# Mutating a nanobody against a Nitrospirota anti-sigma factor antagonist

The target, an anti-sigma factor antagonist from Nitrospirota: MQVSERQEGDATIVKLEGRFDFANRRVFKDTIDRVQSSSSQRVILDLEGVSFVDSSALGLLVIAHQQFKTRQQRLSLAHPQPYVRQVLELANVPKMIPVYSTVREAVAAAGEAMTAVR

The starting nanobody: QVQLVESGGGSVQAGGSLRLSCAASGRTSSILLAAWFRQAPGKERENVAVIWIADGAAYYAESVKGRFTISRDNAKNTVYLQMNSLKPEDTAVYYCAALDVKLSGGVFTSATTYWGQGTQVTVSS

Predicted starting complex, target first:
Amino acid sequence: MQVSERQEGDATIVKLEGRFDFANRRVFKDTIDRVQSSSSQRVILDLEGVSFVDSSALGLLVIAHQQFKTRQQRLSLAHPQPYVRQVLELANVPKMIPVYSTVREAVAAAGEAMTAVR
Amino acid sequence: QVQLVESGGGSVQAGGSLRLSCAASGRTSSILLAAWFRQAPGKERENVAVIWIADGAAYYAESVKGRFTISRDNAKNTVYLQMNSLKPEDTAVYYCAALDVKLSGGVFTSATTYWGQGTQVTVSS
Repeated sequence: MQVSERQEGDATIVKLEGRFDFANRRVFKDTIDRVQSSSSQRVILDLEGVSFVDSSALGLLVIAHQQFKTRQQRLSLAHPQPYVRQVLELANVPKMIPVYSTVREAVAAAGEAMTAVR
Repeated sequence: QVQLVESGGGSVQAGGSLRLSCAASGRTSSILLAAWFRQAPGKERENVAVIWIADGAAYYAESVKGRFTISRDNAKNTVYLQMNSLKPEDTAVYYCAALDVKLSGGVFTSATTYWGQGTQVTVSS
């Protein structure tokens, strides 16, 4: 799994590419810890390049959500491919972590992100 | 291509237990995960529990954590929901769902969600 970061407005965009699975759990955790150490108030996971997820990916998202919430930072997800979106929906992720169709929508949704998190 | 049949619903007094079963038939070898949902009268359908078929990893709604256990028996293509310490607010129609996926070269190429018809659970005080 490849990870890249960029700043867009007040949000840090973390792009994941490849398999989001147990084998890549350390890469993801190290990335989240590094991004959390930055001063960004909002973190958006760009899932456009994610081709596979497993049960570890779901657990890692829950843990990351709690880590950011503890520091009053907000995590959201953007641009999941159709099959990844179905996995997220069936596992009830959108009820916990906001999911947007595009990164642009995620960046724009400061008010909606707060409402979705409620 | 996948059929899901729920069983085990019924009526029970508060504090009681029930075990729901969801038997899958058809082309079940590519089911990635299964879930239980419930819908009470006048409410939206909500997720109760999720299980990953390959490794048995499970996730629960907060309202049922510690009382409900999802499990699977891959040899029988069956998923279970053990419901203990039932409360009147657990009264709902319970639905089984399964996500069937196709992989090519280790990458998802399609996904289809199948639903059962539901089984009524009624918990009286």

The site combined helical target residues, including S55, L58, Y83, V87, L90 and A91, with loop residues such as R19, S51 and F52. The starting nanobody covered L90 and A91 with CDR1, CDR2 and framework residues, while CDR3 reached across Y83 to the loops.

Every structure and effect on binding described here was computed, not measured. Numbering is sequential along each chain, without an antibody scheme. Mutations were always in the binder, and each round was compared with the best design up to then, called the reference.

## CDR2 and CDR3 across the site

Round 1 combined Y59W, G106Y and A111P, and was predicted to impair binding severely. Binder Y59 had hydrogen-bonded to the backbone of target S55 and G59, while the backbones of binder G106 and A111 had bonded to target R19 and Q86, respectively. The variant could not be placed reliably. Losing tyrosine's hydroxyl, glycine's flexibility or alanine's backbone NH could each have contributed.

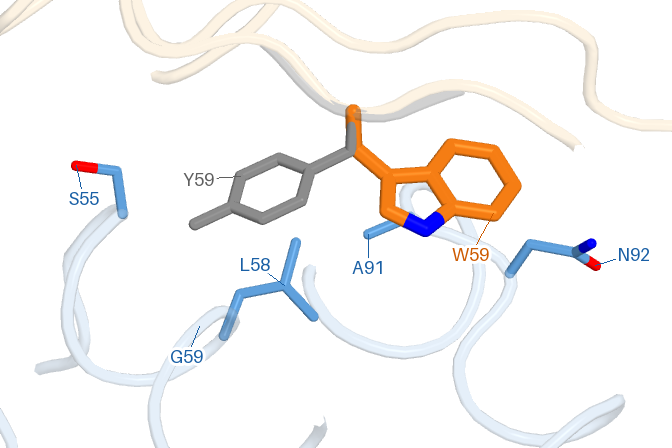
Y59W overlaid on the reference pose near target S55, L58 and G59, with the old side chain gray, the new one orange and target residues blue. These views use one predicted model apiece and draw its polar contacts as dashes; the text counts only contacts that most of the models share.

In round 2, with L32E, Y59D and F108L, the modelled interface deteriorated sharply. Binder F108 had paired its backbone with target S51 and rested against target F52, V53 and Y83, whereas binder L32 had only grazed target V87. No dependable pose emerged, perhaps because aromatic rings were removed and charges introduced beside nonpolar surface.

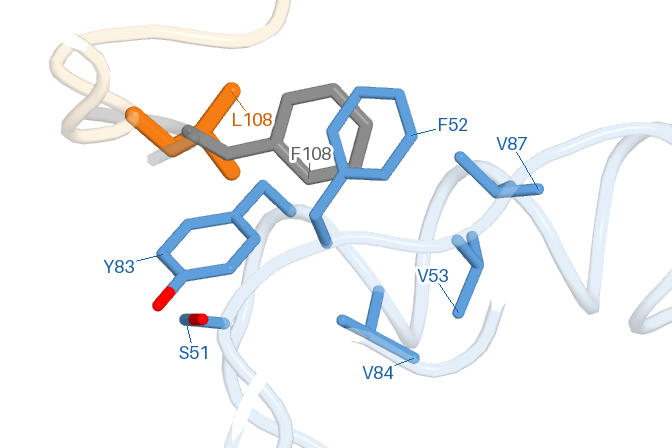
F108L overlaid on the reference pose among target F52, V53 and Y83.

Round 3 tested W52F alone, which was predicted to improve binding. The tryptophan had contacted target V53, D54, S55 and V87; the phenylalanine kept D54 and S55 and traded the others for L58. The smaller ring may have fitted better against the helix. This variant became the reference.

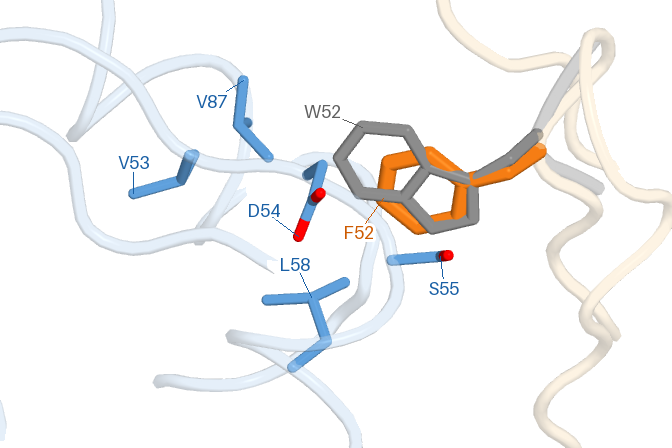
W52F beside target D54, S55, L58 and V87.

## CDR3 along the target's loops, and position 59

L103Y, in round 4, made the modelled interface much worse. The leucine had leaned on target F52, and the tyrosine variant had no trustworthy placement. A long, rigid ring may have been difficult to accommodate there.

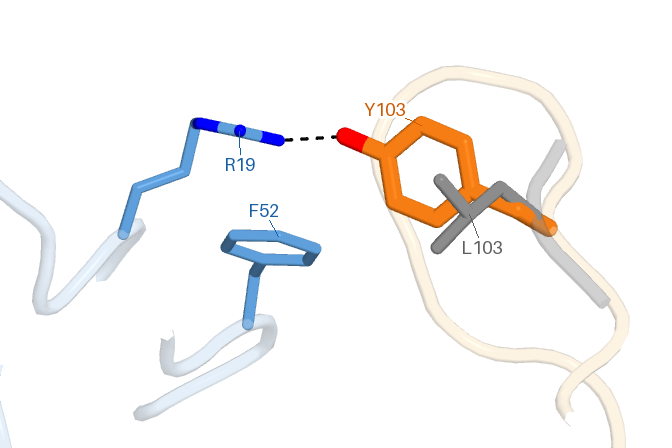
L103Y near target R19 and F52.

Round 5 introduced V107P and was predicted to impair binding greatly. The valine had touched target S51, but the variant's position on the target was uncertain. Proline restricts the backbone, which may have conflicted with the loop's shape in this particular design.

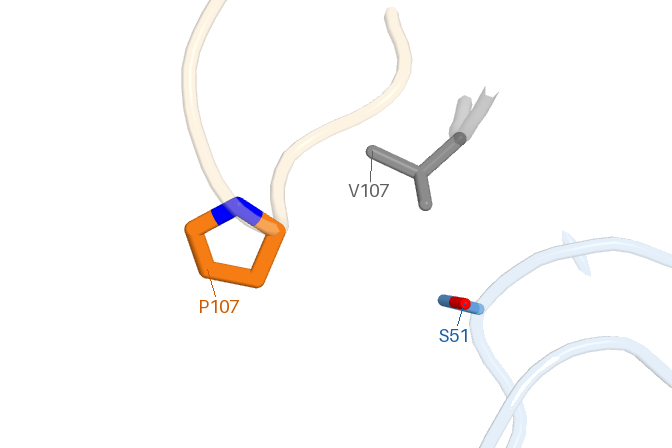
V107P overlaid on the reference pose beside target S51.

With Y59N, L99G and T109R in round 6, the modelled interface deteriorated badly. Binder Y59 had covered target L58, binder L99 had lain against target Q86, V87 and L90, and the backbone of binder T109 had bonded to target Y83. New contacts could not be assigned. The substitutions at 59 and 99 probably removed useful nonpolar bulk, though the large, charged arginine could also have interfered.

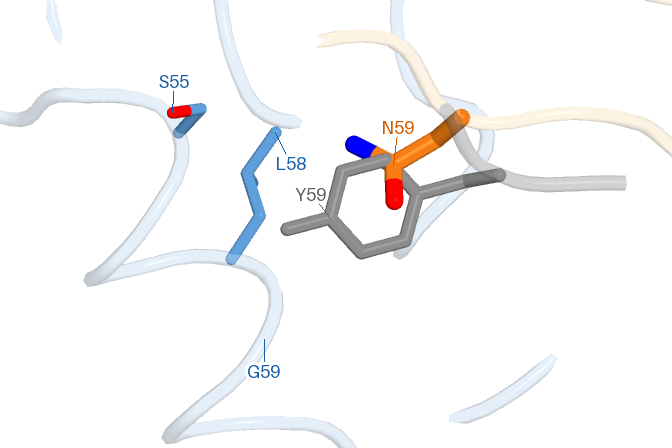
Y59N near target S55, L58 and G59.

Round 7 brought Y59G, F108W and T113K, and was predicted to impair binding heavily. Glycine removed the ring over target L58, tryptophan enlarged a residue nestled among target F52, V53, Y83 and V84, and lysine put a charge where threonine had met target L90. All were plausible liabilities, but no credible complex was available to inspect.

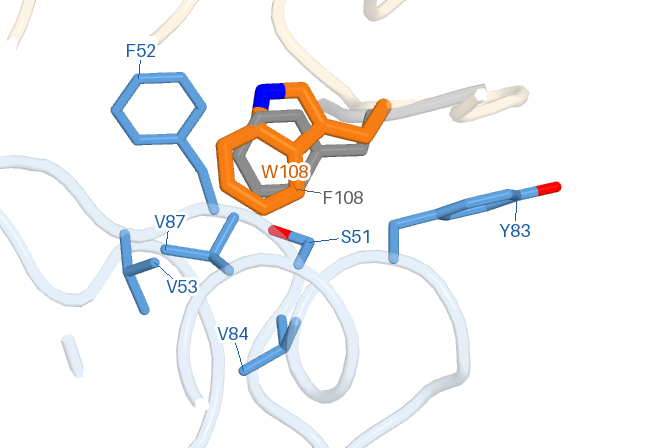
F108W among target F52, V53, Y83 and V84.

## The target's L90 patch and R19 edge

Round 8 combined V50M, L103E and V107P, and the modelled interface improved greatly. Binder V50 had contacted target A91, and the longer methionine reached L90 as well. Binder E103 kept leucine's contact with target F52 and added a salt bridge to target R19, a pairing suited to glutamate's nonpolar stem and charged tip. Binder P107 made a backbone hydrogen bond to target Q81 in place of valine's contact with S51.

The pose also shifted. Binder N47 moved its packing from target N92 to L90, and binder Y59 gained target A91 but lost its bond to S55. Binder V101 met target Y83, while binder L99 eased off target Q86. Since V107P alone had been harmful, its effect apparently depended on the accompanying changes. No single mutation could be credited, and all three entered the reference.

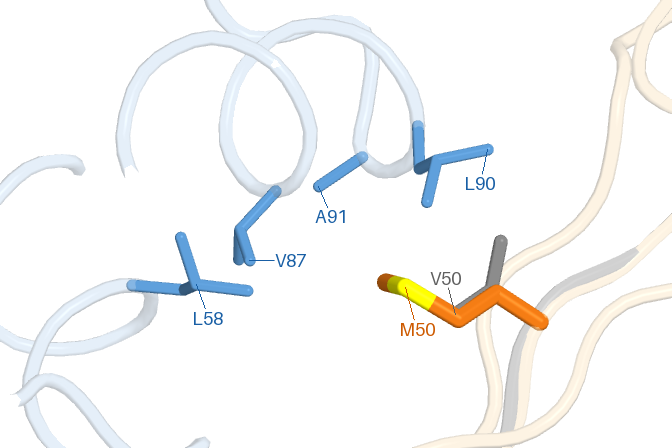
V50M near target L90 and A91, with the old binder overlaid on the new pose.

A57F, E103R and T109I, in round 9, were predicted to impair binding strongly. Arginine replaced the salt-bridging glutamate and would presumably have repelled target R19. Binder T109 had hydrogen-bonded to the backbone of target S51, which isoleucine's side chain cannot do. Binder A57 had only brushed target S55, so a ring might have crowded it. The variant had no reliable pose to confirm these ideas.

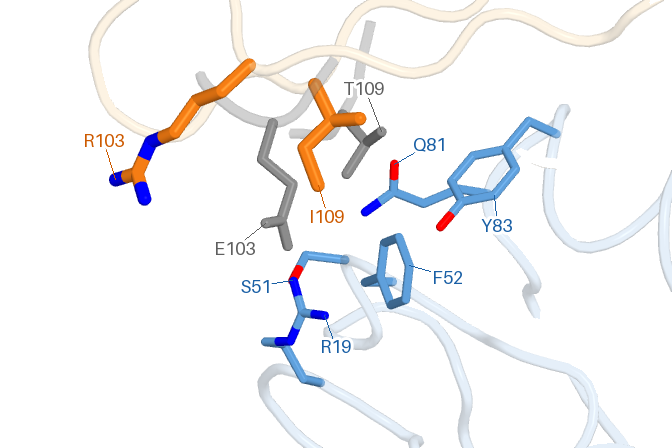
T109I and E103R overlaid on the reference pose near target R19, S51 and Y83.

## Around target S55 and Y83

Round 10 tried D55S, Y59Q and F108L, and the modelled interface deteriorated steeply. Binder D55 had hydrogen-bonded to target S55, and binder Y59 had spanned target L58 and A91. Binder F108 by then only skimmed target Q81, although it may still have supported CDR3's shape. With no convincing placement, the cause stayed open.

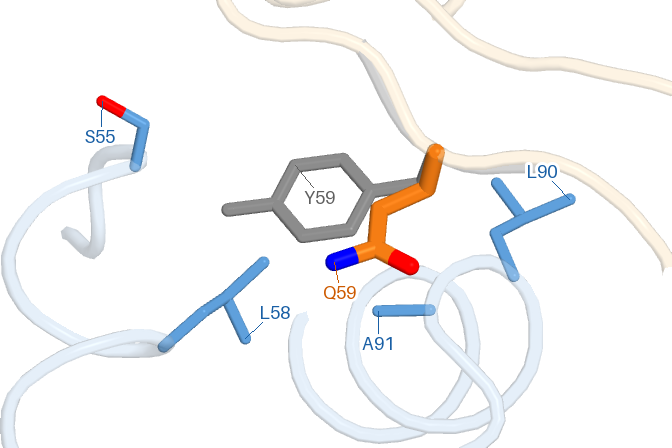
Y59Q overlaid on the reference pose near target L58 and A91.

In round 11, A111S was predicted to improve binding and was carried forward. Both alanine and serine sat against target Y83, so the contacts at this position did not explain the gain.

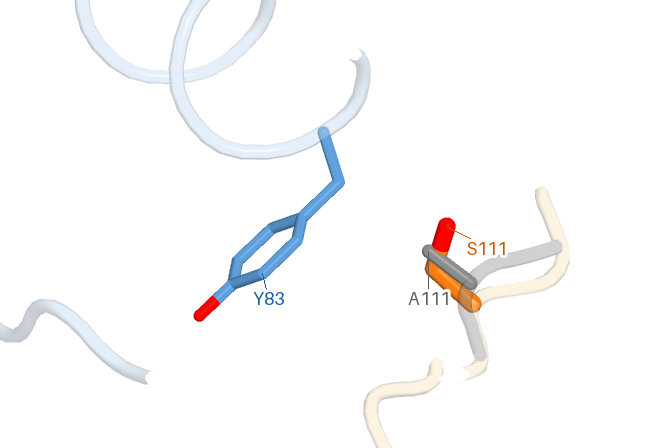
A111S beside target Y83.

Round 12 made M50V, E103S and T109I, and the modelled interface became far worse. The reference had used M50 against target L90 and A91, E103 to bond with target R19 and S51, and the T109 hydroxyl to hold the S51 backbone. The variant's pose was unresolved, but shorter reach, lost charge and the missing hydroxyl at 109 could have weakened both ends of the site.

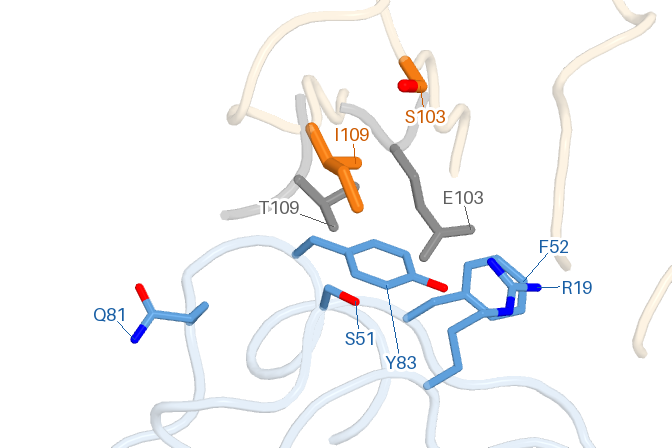
T109I and E103S near target R19, S51 and Q81.

D55N, alone in round 13, was predicted to impair binding drastically. The aspartate had hydrogen-bonded to target S55, and the variant could not be positioned with confidence. Asparagine is similar in size and can also form hydrogen bonds, so the negative charge may have mattered, though that contact hardly explained so large an effect.

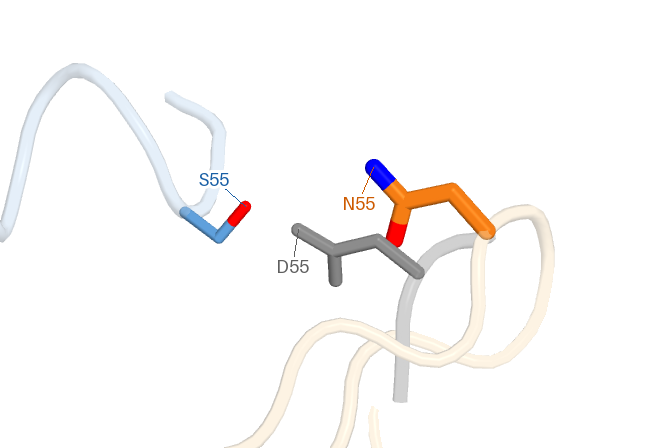
D55N beside target S55.

## CDR3 and the target's helical face

Round 14 paired E103Y with the reversions P107V and S111A, and the modelled interface deteriorated severely. Tyrosine could not keep the salt bridge to target R19, valine may have altered the backbone that bonded to target Q81, and alanine undid the earlier gain beside target Y83. No dependable complex emerged, and the effects could not be separated.

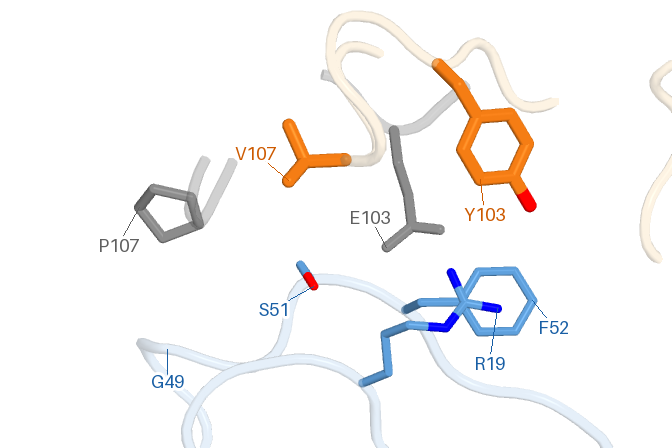
E103Y and P107V near target R19, G49, S51 and F52.

Round 15 introduced L99M, D100Q and S104V, which together were predicted to improve binding. Binder L99 had been in only marginal contact with target Y83, Q86 and V87, whereas methionine settled against them. Binder positions 100 and 104 had no lasting target contact before or after. Elsewhere, binder E103 and P107 gained packing against target S51 and G49, respectively, and binder N47 lost its bond to the backbone of target L90. Better filling by methionine was a plausible explanation, but its companions could have influenced the loop. All three were kept.

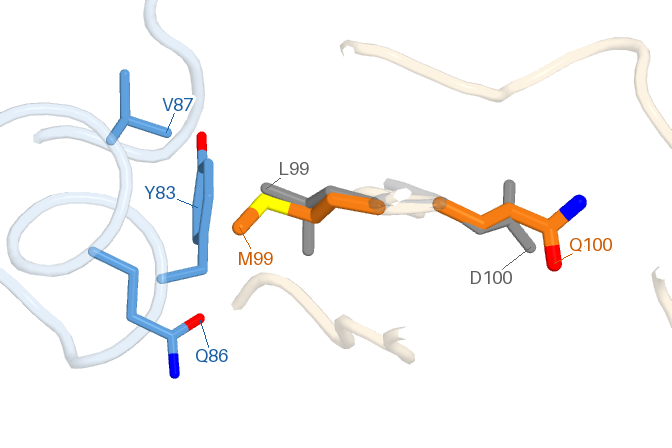
L99M and D100Q with target Y83, Q86 and V87.

With M50I, Y59I and V101A in round 16, the modelled interface worsened greatly. Binder M50 had covered target L90 and A91, binder Y59 had met target L58 and A91, and binder V101 had bridged target F52 and Y83. The variant lacked a reliable pose. All the replacements were nonpolar, suggesting that reach and shape mattered beyond hydrophobicity.

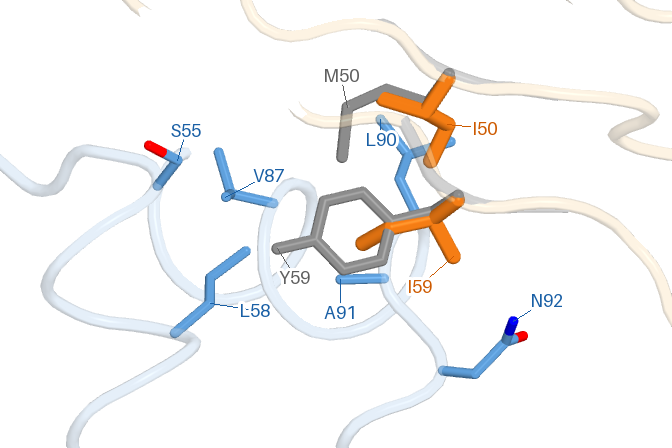
Y59I and M50I overlaid on the reference pose near target L58, L90 and A91.

## The whole interface

The best design came from round 15 and carried V50M, W52F, L99M, D100Q, L103E, S104V, V107P and A111S. It was predicted to bind far better than the start, with a confidently modelled interface.

Its sequence: QVQLVESGGGSVQAGGSLRLSCAASGRTSSILLAAWFRQAPGKERENVAMIFIADGAAYYAESVKGRFTISRDNAKNTVYLQMNSLKPEDTAVYYCAAMQVKEVGGPFTSSTTYWGQGTQVTVSS

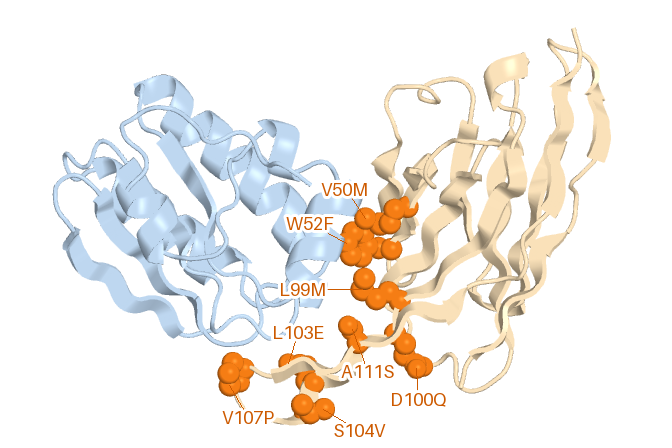
The final complex, with the target pale blue, the binder pale orange and side chains that differ from the start as orange spheres.

Against the target's helices, the predictions favored flexible nonpolar side chains and suitably sized rings. Binder M50 covered target L90 and A91, binder M99 met target Y83, Q86 and V87, and binder F52 and Y59 shared target L58. They also favored aspartate at binder position 55, facing target S55, and serine at 111, beside target Y83.

Along the target's loops, they favored binder E103 opposite target R19, binder T109 bonded to the backbone of target S51, and binder V101 against target F52. Proline at binder position 107 was favored only in company with M50 and E103. Among the gains, only W52F and A111S were isolated.

The clearest things to avoid were asparagine at binder position 55 and tyrosine at 103. Combinations that replaced binder Y59, F108 or T109, or removed the acid at 103, were also consistently predicted to impair binding, although the individual contributions remained uncertain.